Fitting an antibody to a DUF2384 domain

How does an antibody hold a surface where oily side chains lie among charged ones? Covering hydrocarbon is usually rewarding, but stripping water from a charge has a price. That is the problem posed by the helices and loops at this site on the DUF2384 domain-containing protein of Geoalkalibacter subterraneus. Every structure and binding outcome here is computed, and none is measured.

The target sequence is: MSVAEIIDYPQSLSDWVTTARSGIPRRVLDELAGLLGVKVADLAPQLHVSARTLNRYGADKLLPADLSERILIILRTYERAREVFGDPVKASAWLKRPNRVLGGQTPLDLLDTIFGTEQIMNLLGRIEHGVYS

We start from this antibody Fv: VH: EVQLQESGPSLVKPSQTLSLTCSVTGDSVSTGFWSWIRKFPGNKLEYMGYIFLFGITDYHPSLKSRISITRDTSKNQHYLQLSSVTTEDTATYYCANNALVYWGEGTLVTVSA VL: DIVLTQSPATLSVTPGDSVSLSCRASQSIDSRLHWYQQKSHESPRLLIKYASTLQSGIPSRFSGSGSGTDFTLSINSVETEDFGMYFCQQNDEVPLTFGGGTKLEIK

A model of the two together, with the target as the first chain:
Amino acid sequence: MSVAEIIDYPQSLSDWVTTARSGIPRRVLDELAGLLGVKVADLAPQLHVSARTLNRYGADKLLPADLSERILIILRTYERAREVFGDPVKASAWLKRPNRVLGGQTPLDLLDTIFGTEQIMNLLGRIEHGVYS
Amino acid sequence: EVQLQESGPSLVKPSQTLSLTCSVTGDSVSTGFWSWIRKFPGNKLEYMGYIFLFGITDYHPSLKSRISITRDTSKNQHYLQLSSVTTEDTATYYCANNALVYWGEGTLVTVSA
Amino acid sequence: DIVLTQSPATLSVTPGDSVSLSCRASQSIDSRLHWYQQKSHESPRLLIKYASTLQSGIPSRFSGSGSGTDFTLSINSVETEDFGMYFCQQNDEVPLTFGGGTKLEIK
């Protein structure tokens, strides 16, 4: 079995849990915003904190577990979108585009809850396999 | 279960580049933080840096000009390169996951002429 | 960088003794302080996470306490397998840093 075949979706969950509990550096949020082509403040709703709160964390500070987990949810969803679309620019654009299937909300809007996240992951799976509902 | 193993040369000459490989099984190097730590003679531990999603890296300030951490997701490996080594870089080098729960066995690298 | 100062540097004890190891941080790190054991020719082993939480599989004779800047690892009734190096480590800010270690040795 190749290394690529070892990397499947369920295997990464334990690492994500460990990473969230340890905390991630505030600077990773800046990198995520750059990848998505948004400002850090634009992510405050999905992160369940105010923009002021985000600005108080120094770049080297390891963030609390709750905030770290929410950042990682967005990163994981972006990674999945990048896999499905094969292009980082297309993935970020899709995440920011209003979507009729989502009632006019963007995929990024729905990442504020685990249930919205599940909807987006399911939608990406249907796009990957050519199935739309 | 996550397992990590370091490999590379045990002897490097001054001014050369030290190159080490960490092979990971039981988890993917494409997710999470994958770290390098070294232990000097005299039992001092130093966190060297990490690689994270999308190639995001961060390095100890004292090493920033000489260090590079990279990965190859198809081989499930991550790599340490430390350029312009001196005898002060003689240490046991470890790779670890971001929670520093799983560590490799460590590999002693001696820098001498 | 957050400096962690461990004391004493060396602690000589007889099996059965109870001991305490100290770690002091250069700034408040809340409870983001972890304890590792390293025996000769082995990799570090996590004992205590977040100041006081015992890692799975670690004997209950190990315990941790403290918050802010002052932290303690306690070993109740040292066993022969406990001799080795003990390090504290912080994850409040990058770069992650370790203390200088305490050597627990038999005497």
């Amino acid at each position: 079995m190749s290394v690529a075949e070892i990397i499947d979706y369920p295997q990464s969950l334990s690492d994500w849990v460990t990473t969230a509990r340890s905390g991630i550096p505030r600077r990773v949020l800046d990198e995520l915003a750059g990848l998505l082509g948004v400002k850090v403040a634009d992510l405050a709703p999905q992160l369940h904190v105010s923009a002021r709160t985000l600005n108080r964390y120094g770049a080297d500070k390891l963030l609390p577990a709750d905030l770290s987990e929410r950042i990682l949810i967005i990163l994981r969803t972006y990674e999945r979108a990048r896999e499905v679309f094969g292009d980082p620019v297309k993935a970020s654009a899709w995440l920011k585009r209003p979507n009729r299937v989502l009632g006019g909300q963007t995929p990024l809007d729905l990442l504020d809850t685990i249930f919205g996240t599940e909807q987006i992951m399911n939608l990406l799976g249907r796009i990957e396999h050519g199935v739309y509902s | 279960e996550v397992q990590l193993q370091e490999s590379g040369p045990s002897l490097v000459k001054p001014s050369q580049t030290l190159s080490l490989t960490c092979s990971v099984t039981g988890d993917s190097v494409s997710t999470g933080f994958w770290s390098w730590i070294r232990k000097f003679p005299g039992n001092k531990l130093e966190y060297m840096g990490y690689i994270f999603l999308f190639g995001i890296t961060d390095y100890h300030p004292s090493l920033k000009s000489r260090i590079s951490i990279t990965r190859d997701t198809s081989k499930n490996q991550h790599y340490l390169q430390l350029s312009s080594v001196t005898t002060e870089d003689t240490a046991t080098y470890y790779c670890a996951n971001n929670a520093l729960v799983y560590w490799g066995e460590g590999t002693l690298v001696t820098v001498s002429a | 960088d957050i400096v962690l100062t461990q004391s004493p540097a060396t602690l000589s004890v007889t099996p059965g003794d109870s001991v305490s190891l100290s770690c002091r941080a250069s700034q408040s790190i809340d409870s983001r302080l972890h304890w590792y054991q390293q025996k000769s020719h082995e990799s570090p082993r996590l004992l205590i996470k977040y100041a006081s939480t015992l890692q799975s599989g670690i004997p209950s004779r190990f315990s941790g306490s403290g918050s802010g800047t002052d932290f303690t690892l306690s070993i109740n009734s040292v066993e022969t397998e406990d001799f080795g190096m003990y390090f504290c480590q912080q994850n409040d800010e990058v770069p992650l840093t370790f203390g200088g270690g305490t050597k627990l040795e038999i005497k």

Numbering runs sequentially along each chain. Antibody residues carry VH or VL, and all others belong to the target. At the start, CDR-H2 lies against the helices around Leu75, CDR-H1 covers Thr19, and CDR-L3 follows the loop from Asp60 to Leu62.

Our first mutant, VH A99S, is predicted to underperform the starting design. The CDR-H3 alanine only grazes Thr18 and Ser22. Serine adds a hydroxyl that may be costly to desolvate, but the complex cannot be modelled reliably, so the cause stays open.

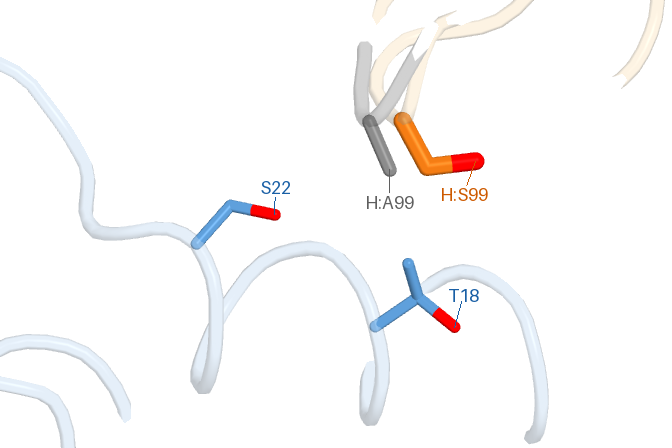
VH A99S is shown beside Thr18 and Ser22, with the old side chain gray, the new one orange and target residues blue. These views use one predicted model apiece and draw its polar contacts as dashes; the text follows the consensus of the predictions, so the two can differ.

With VH F33R in place, we expect weaker binding. This CDR-H1 phenylalanine rests on Thr19, Ile24 and Pro25, a largely nonpolar patch. The mutant has no dependable pose, though a charged group presumably suits that patch poorly. We keep the starting design.

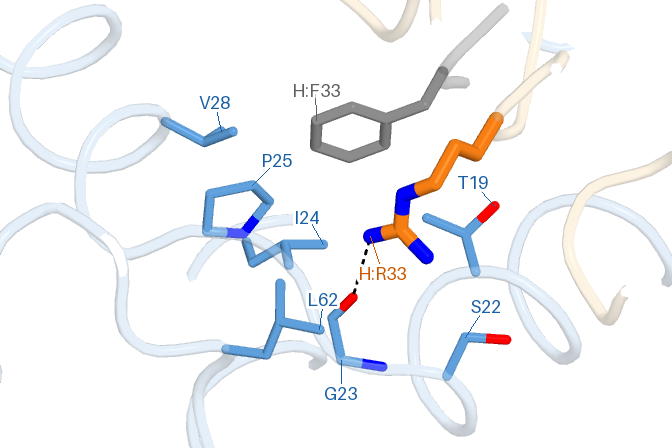
VH F33R is shown with Thr19, Ile24 and Pro25.

For VL V94I, the prediction is improved binding. The CDR-L3 valine touches Asp60 and shares a backbone hydrogen bond with it. Isoleucine keeps both contacts and also reaches Pro25 and Leu62, so its extra carbon probably fills nonpolar space. This mutant becomes the running best.

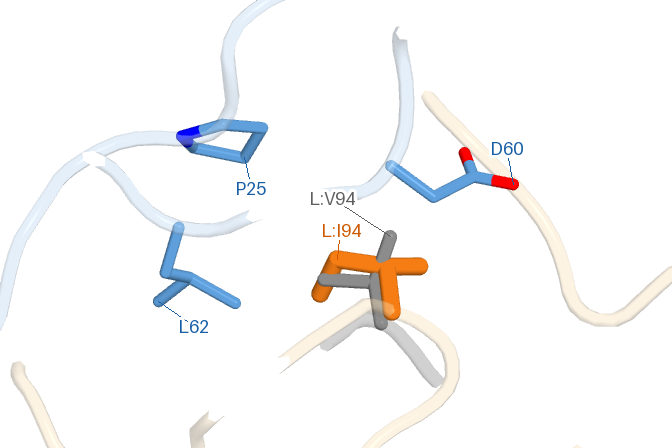
VL V94I is shown with Pro25, Asp60 and Leu62.

The binder bearing VL R32Q falls far below the running best in predicted binding. The CDR-L1 arginine donates a hydrogen bond to the Leu62 backbone, while sitting near the like charge of Lys61. Glutamine should ease that repulsion, yet no trustworthy pose emerges, and the contacts leave the loss unexplained.

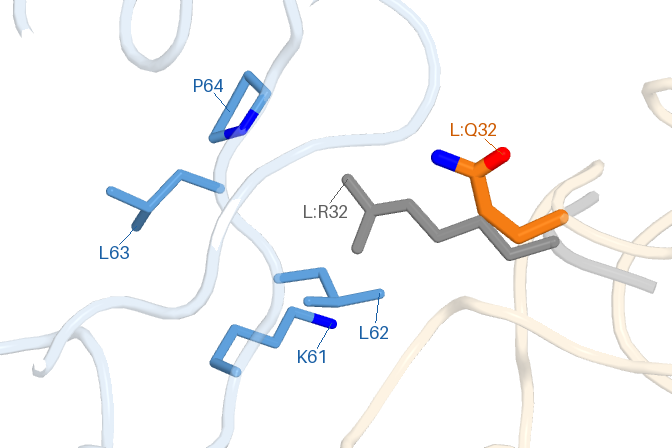
VL R32Q is shown along the target loop from Lys61 to Pro64.

According to the model, VL I94R sharply decreases binding. Arginine could in principle pair with Asp60, but it replaces an isoleucine seated against Pro25 and Leu62. With the mutant's placement uncertain, we can only infer that a long, charged side chain fits badly there.

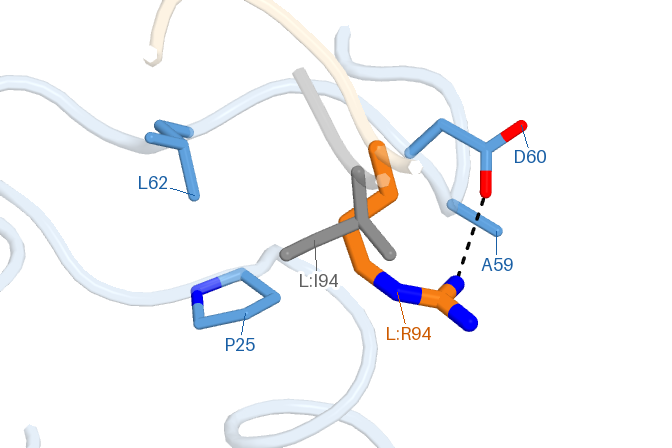
VL I94R is shown with Pro25, Asp60 and Leu62.

We evaluate VH A99S with VL I94L/L96V, and the computed verdict is strongly unfavorable. VL Leu94 keeps the isoleucine's partners, and VH Ser99 only skims the target. VL Val96 gives up a faint contact with Leu62, while VH Asn98 loses its hydrogen bond to Thr19. The serine is unfavorable alone, but we cannot divide the blame here.

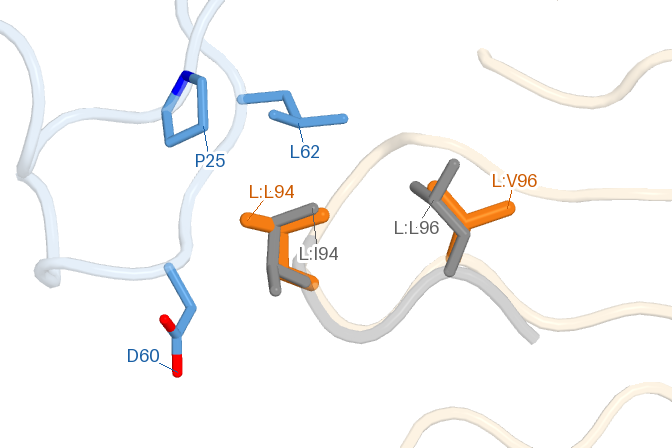
VL I94L/L96V is shown with Pro25, Asp60 and Leu62.

The VL Y50D mutant's predicted binding roughly parallels the running best. The CDR-L2 tyrosine hydrogen-bonds to the Arg21 backbone, whereas aspartate finds no lasting partner, and VH Thr31 also leaves Trp16. These contacts apparently add little, perhaps because water can stand in for the hydrogen bond. We keep tyrosine.

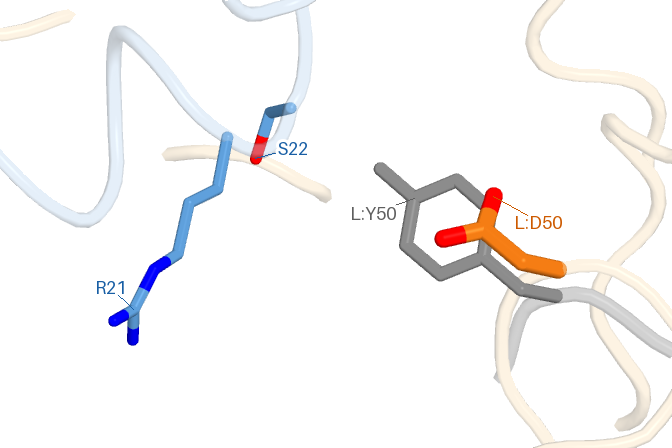
VL Y50D is shown beside Arg21 and Ser22.

With VH G32I in place, the antibody is expected to bind far better. Glycine in CDR-H1 scarcely reaches Thr19, while isoleucine settles against Asp15, Trp16 and Thr19. Nearby, VH Phe52 gains Ile24, though VH Thr31 loses Trp16 and VH Phe33 loses Val28. The likely gain comes from branched hydrocarbon covering a helix face that glycine leaves bare. The running best now carries this mutation and VL V94I.

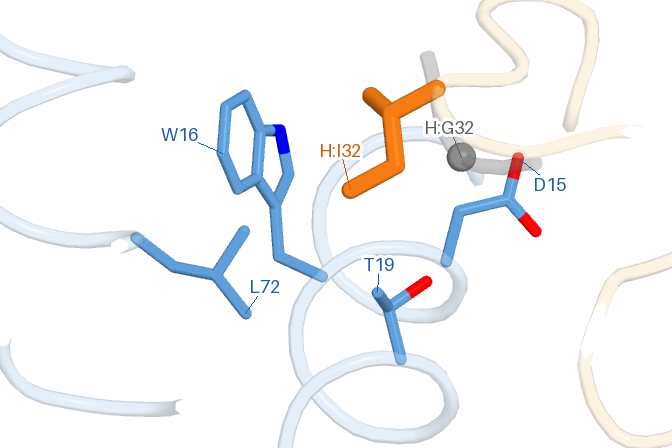
VH G32I is shown with Asp15, Trp16 and Thr19.

For VH A99M, predicted binding is about unchanged. Methionine turns a glancing touch on Ser22 into real packing, and VH Thr31 gains a backbone hydrogen bond to Asp15, but VH Asn98 stops packing against Thr19. The changes may cancel. There seems to be room for a larger side chain, but alanine stays.

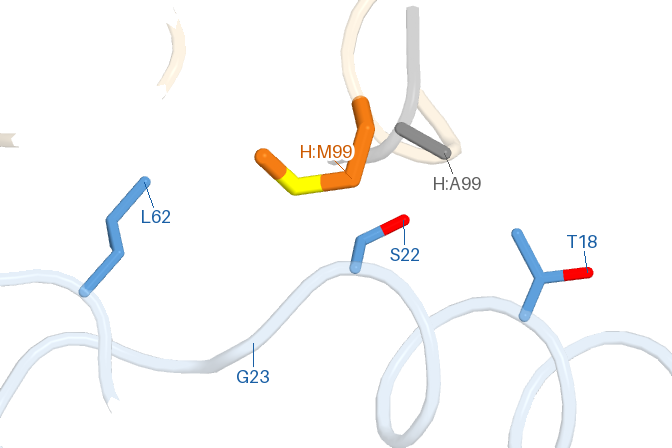
VH A99M is shown beside Thr18 and Ser22.

The binder bearing VH F33T/Y50A/F54W is predicted to underperform the running best by a wide margin. It removes the rings of VH Phe33 and VH Tyr50 from Pro25 and enlarges the CDR-H2 ring that lies against Leu35 and Leu75. Lost packing or crowding could be responsible, but we have no reliable structure, and none of these mutations is tested alone.

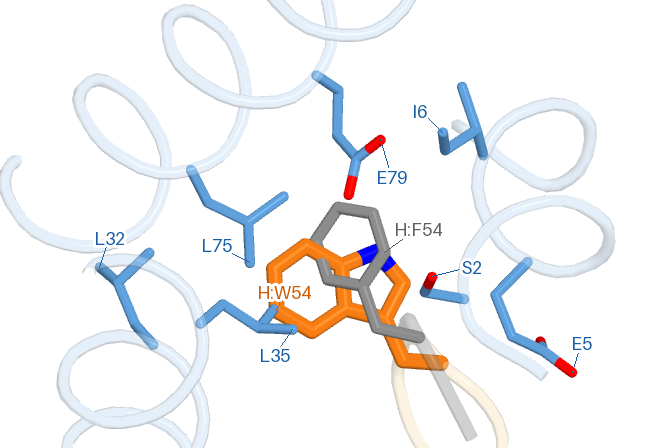
VH F54W is shown with Leu35, Leu75 and Glu79.

In the model, VH L53Y decreases binding. In the running best, this CDR-H2 leucine leans on Trp16. Tyrosine keeps that contact, adds Asp8, Leu75 and Glu79, and hydrogen-bonds to the Asp8 backbone. Asp8 also gains a salt bridge with VH Arg71 and contact with VH Thr73. These additions do not explain a loss, though shielding acidic groups from water may cost more than it returns.

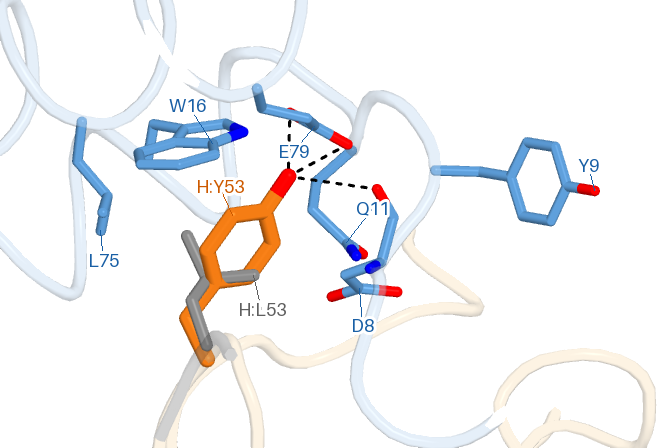
VH L53Y is shown with Asp8, Trp16, Leu75 and Glu79.

When we evaluate VH I56F, the computed effect is about neutral. The CDR-H2 isoleucine lies against Glu31, and phenylalanine extends that contact to Leu35. The added reach brings no clear benefit, so the running best stands.

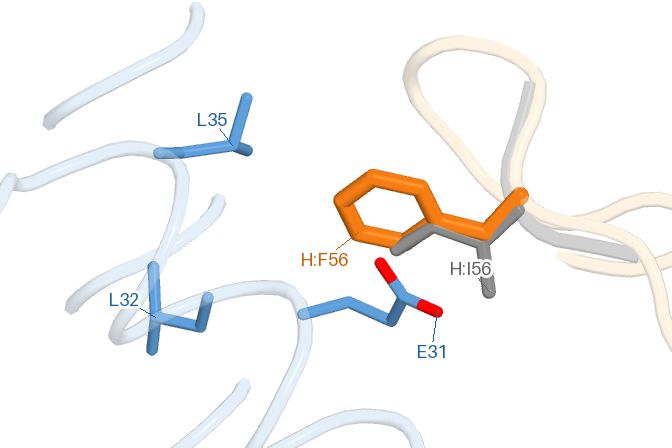
VH I56F is shown with Glu31, Leu32 and Leu35.

The VL I94S mutant's predicted binding trails far behind the running best. Serine retains the Asp60 contacts, including the backbone hydrogen bond, but lets go of Pro25 and Leu62. The antibody shifts: VH Phe52 trades Leu75 for Thr19 and Pro25, and VH Phe54 trades Tyr78 and Glu79 for Ile6. Nonpolar bulk in CDR-L3 therefore seems to help position VH as well.

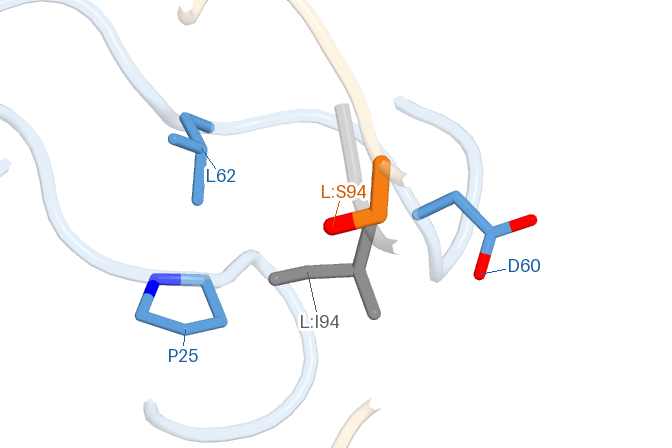
VL I94S is shown with Pro25, Asp60 and Leu62.

With VH F54R in place, modelled binding is weaker. Phenylalanine nestles among Leu35, Leu75, Tyr78, Glu79 and Arg82. Arginine forms a salt bridge with Glu79 and touches Met1, but abandons the leucines and Tyr78 and brings its charge close to Arg82. Elsewhere, CDR-H1 gains backbone hydrogen bonds to Asp15 and VH Leu53 reaches Leu75, while VH Phe52 loses Ile24. The new polar contacts apparently cannot repay the lost ring.

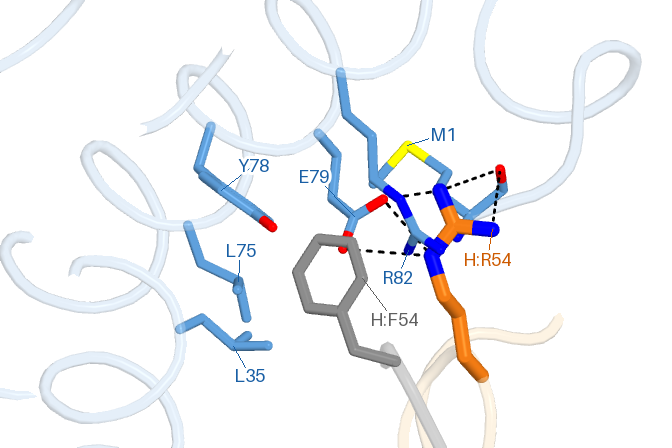
VH F54R is shown with Leu35, Leu75, Tyr78, Glu79 and Arg82.

For VH I56F/D58W with VL R32M, the prediction is improved binding. VH Phe56 again spans Glu31 and Leu35. In the same loop, VH Trp58 still lies against Arg27, giving up the aspartate's salt bridge but also its repulsion with Asp60. VL Met32 makes no stable contact, shedding both the hydrogen bond to Leu62 and the repulsion with Lys61. VL Asn91 and VL Ile94 also stop packing against Leu62.

Relief of like charges and an aromatic face against arginine are plausible contributors. VH I56F is neutral alone, but the others are not isolated, so the credit stays with the combination, which becomes the running best.

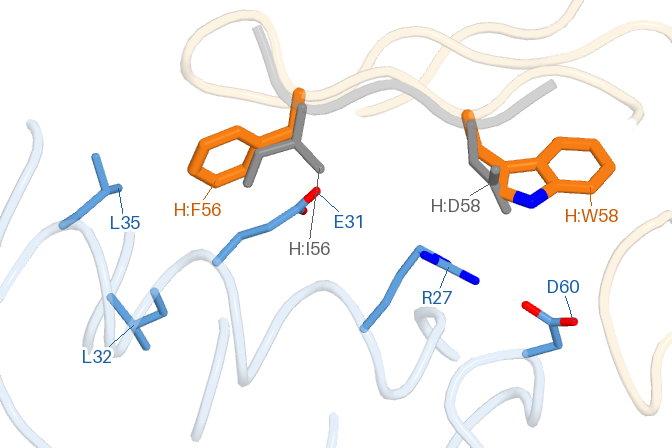
VH I56F/D58W is shown with Arg27, Glu31, Leu35 and Asp60.

The binder bearing VH L53Y on this new background is predicted to underperform the running best. Tyrosine now exchanges the leucine's contact with Trp16 for Glu79, while VH Ser28 picks up Gln11. Its contacts differ between backgrounds but the outcome agrees, suggesting that the smaller, nonpolar leucine fits better.

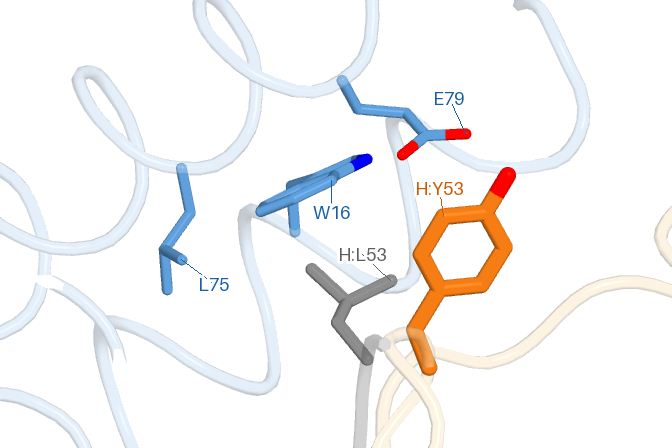
VH L53Y is shown with Trp16, Leu75 and Glu79.

The best design overall carries VH G32I/I56F/D58W and VL R32M/V94I, and is predicted to bind far better than the start, with a confidently modelled interface. Its sequence is: VH: EVQLQESGPSLVKPSQTLSLTCSVTGDSVSTIFWSWIRKFPGNKLEYMGYIFLFGFTWYHPSLKSRISITRDTSKNQHYLQLSSVTTEDTATYYCANNALVYWGEGTLVTVSA VL: DIVLTQSPATLSVTPGDSVSLSCRASQSIDSMLHWYQQKSHESPRLLIKYASTLQSGIPSRFSGSGSGTDFTLSINSVETEDFGMYFCQQNDEIPLTFGGGTKLEIK

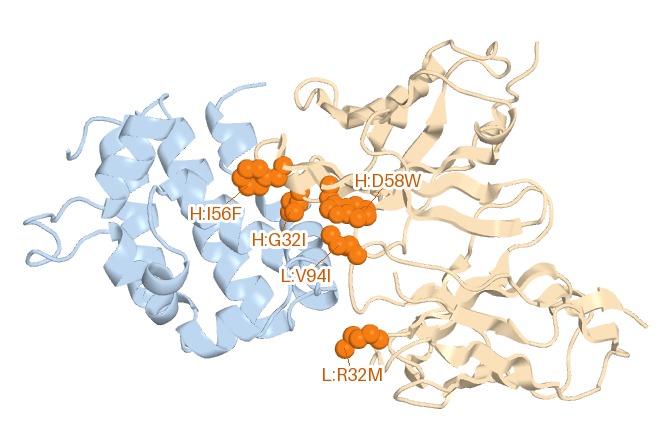
The final complex is shown with the target pale blue, the antibody pale orange and side chains that differ from the start as orange spheres.

So what does this target want? The predictions favor fitted nonpolar side chains, most clearly VH Ile32 against Asp15, Trp16 and Thr19, and VL Ile94 beside Pro25, with its backbone bonded to Asp60. They favor keeping the rings of VH Phe33 over Ile24 and Pro25 and VH Phe54 among Leu35, Leu75 and Tyr78. VH Phe56, VH Trp58 and VL Met32 are favored as a set. VH Phe52 against the helices and the salt bridge from VL Asp92 to Lys61 persist, though neither residue is mutated.

The predictions discourage arginine in place of VH Phe33, VH Phe54 or VL Ile94, serine at VL 94 or VH 99, tyrosine at VH 53 and glutamine at VL 32. On this surface, they reward well-placed hydrocarbon more dependably than an added salt bridge or a longer list of contacts.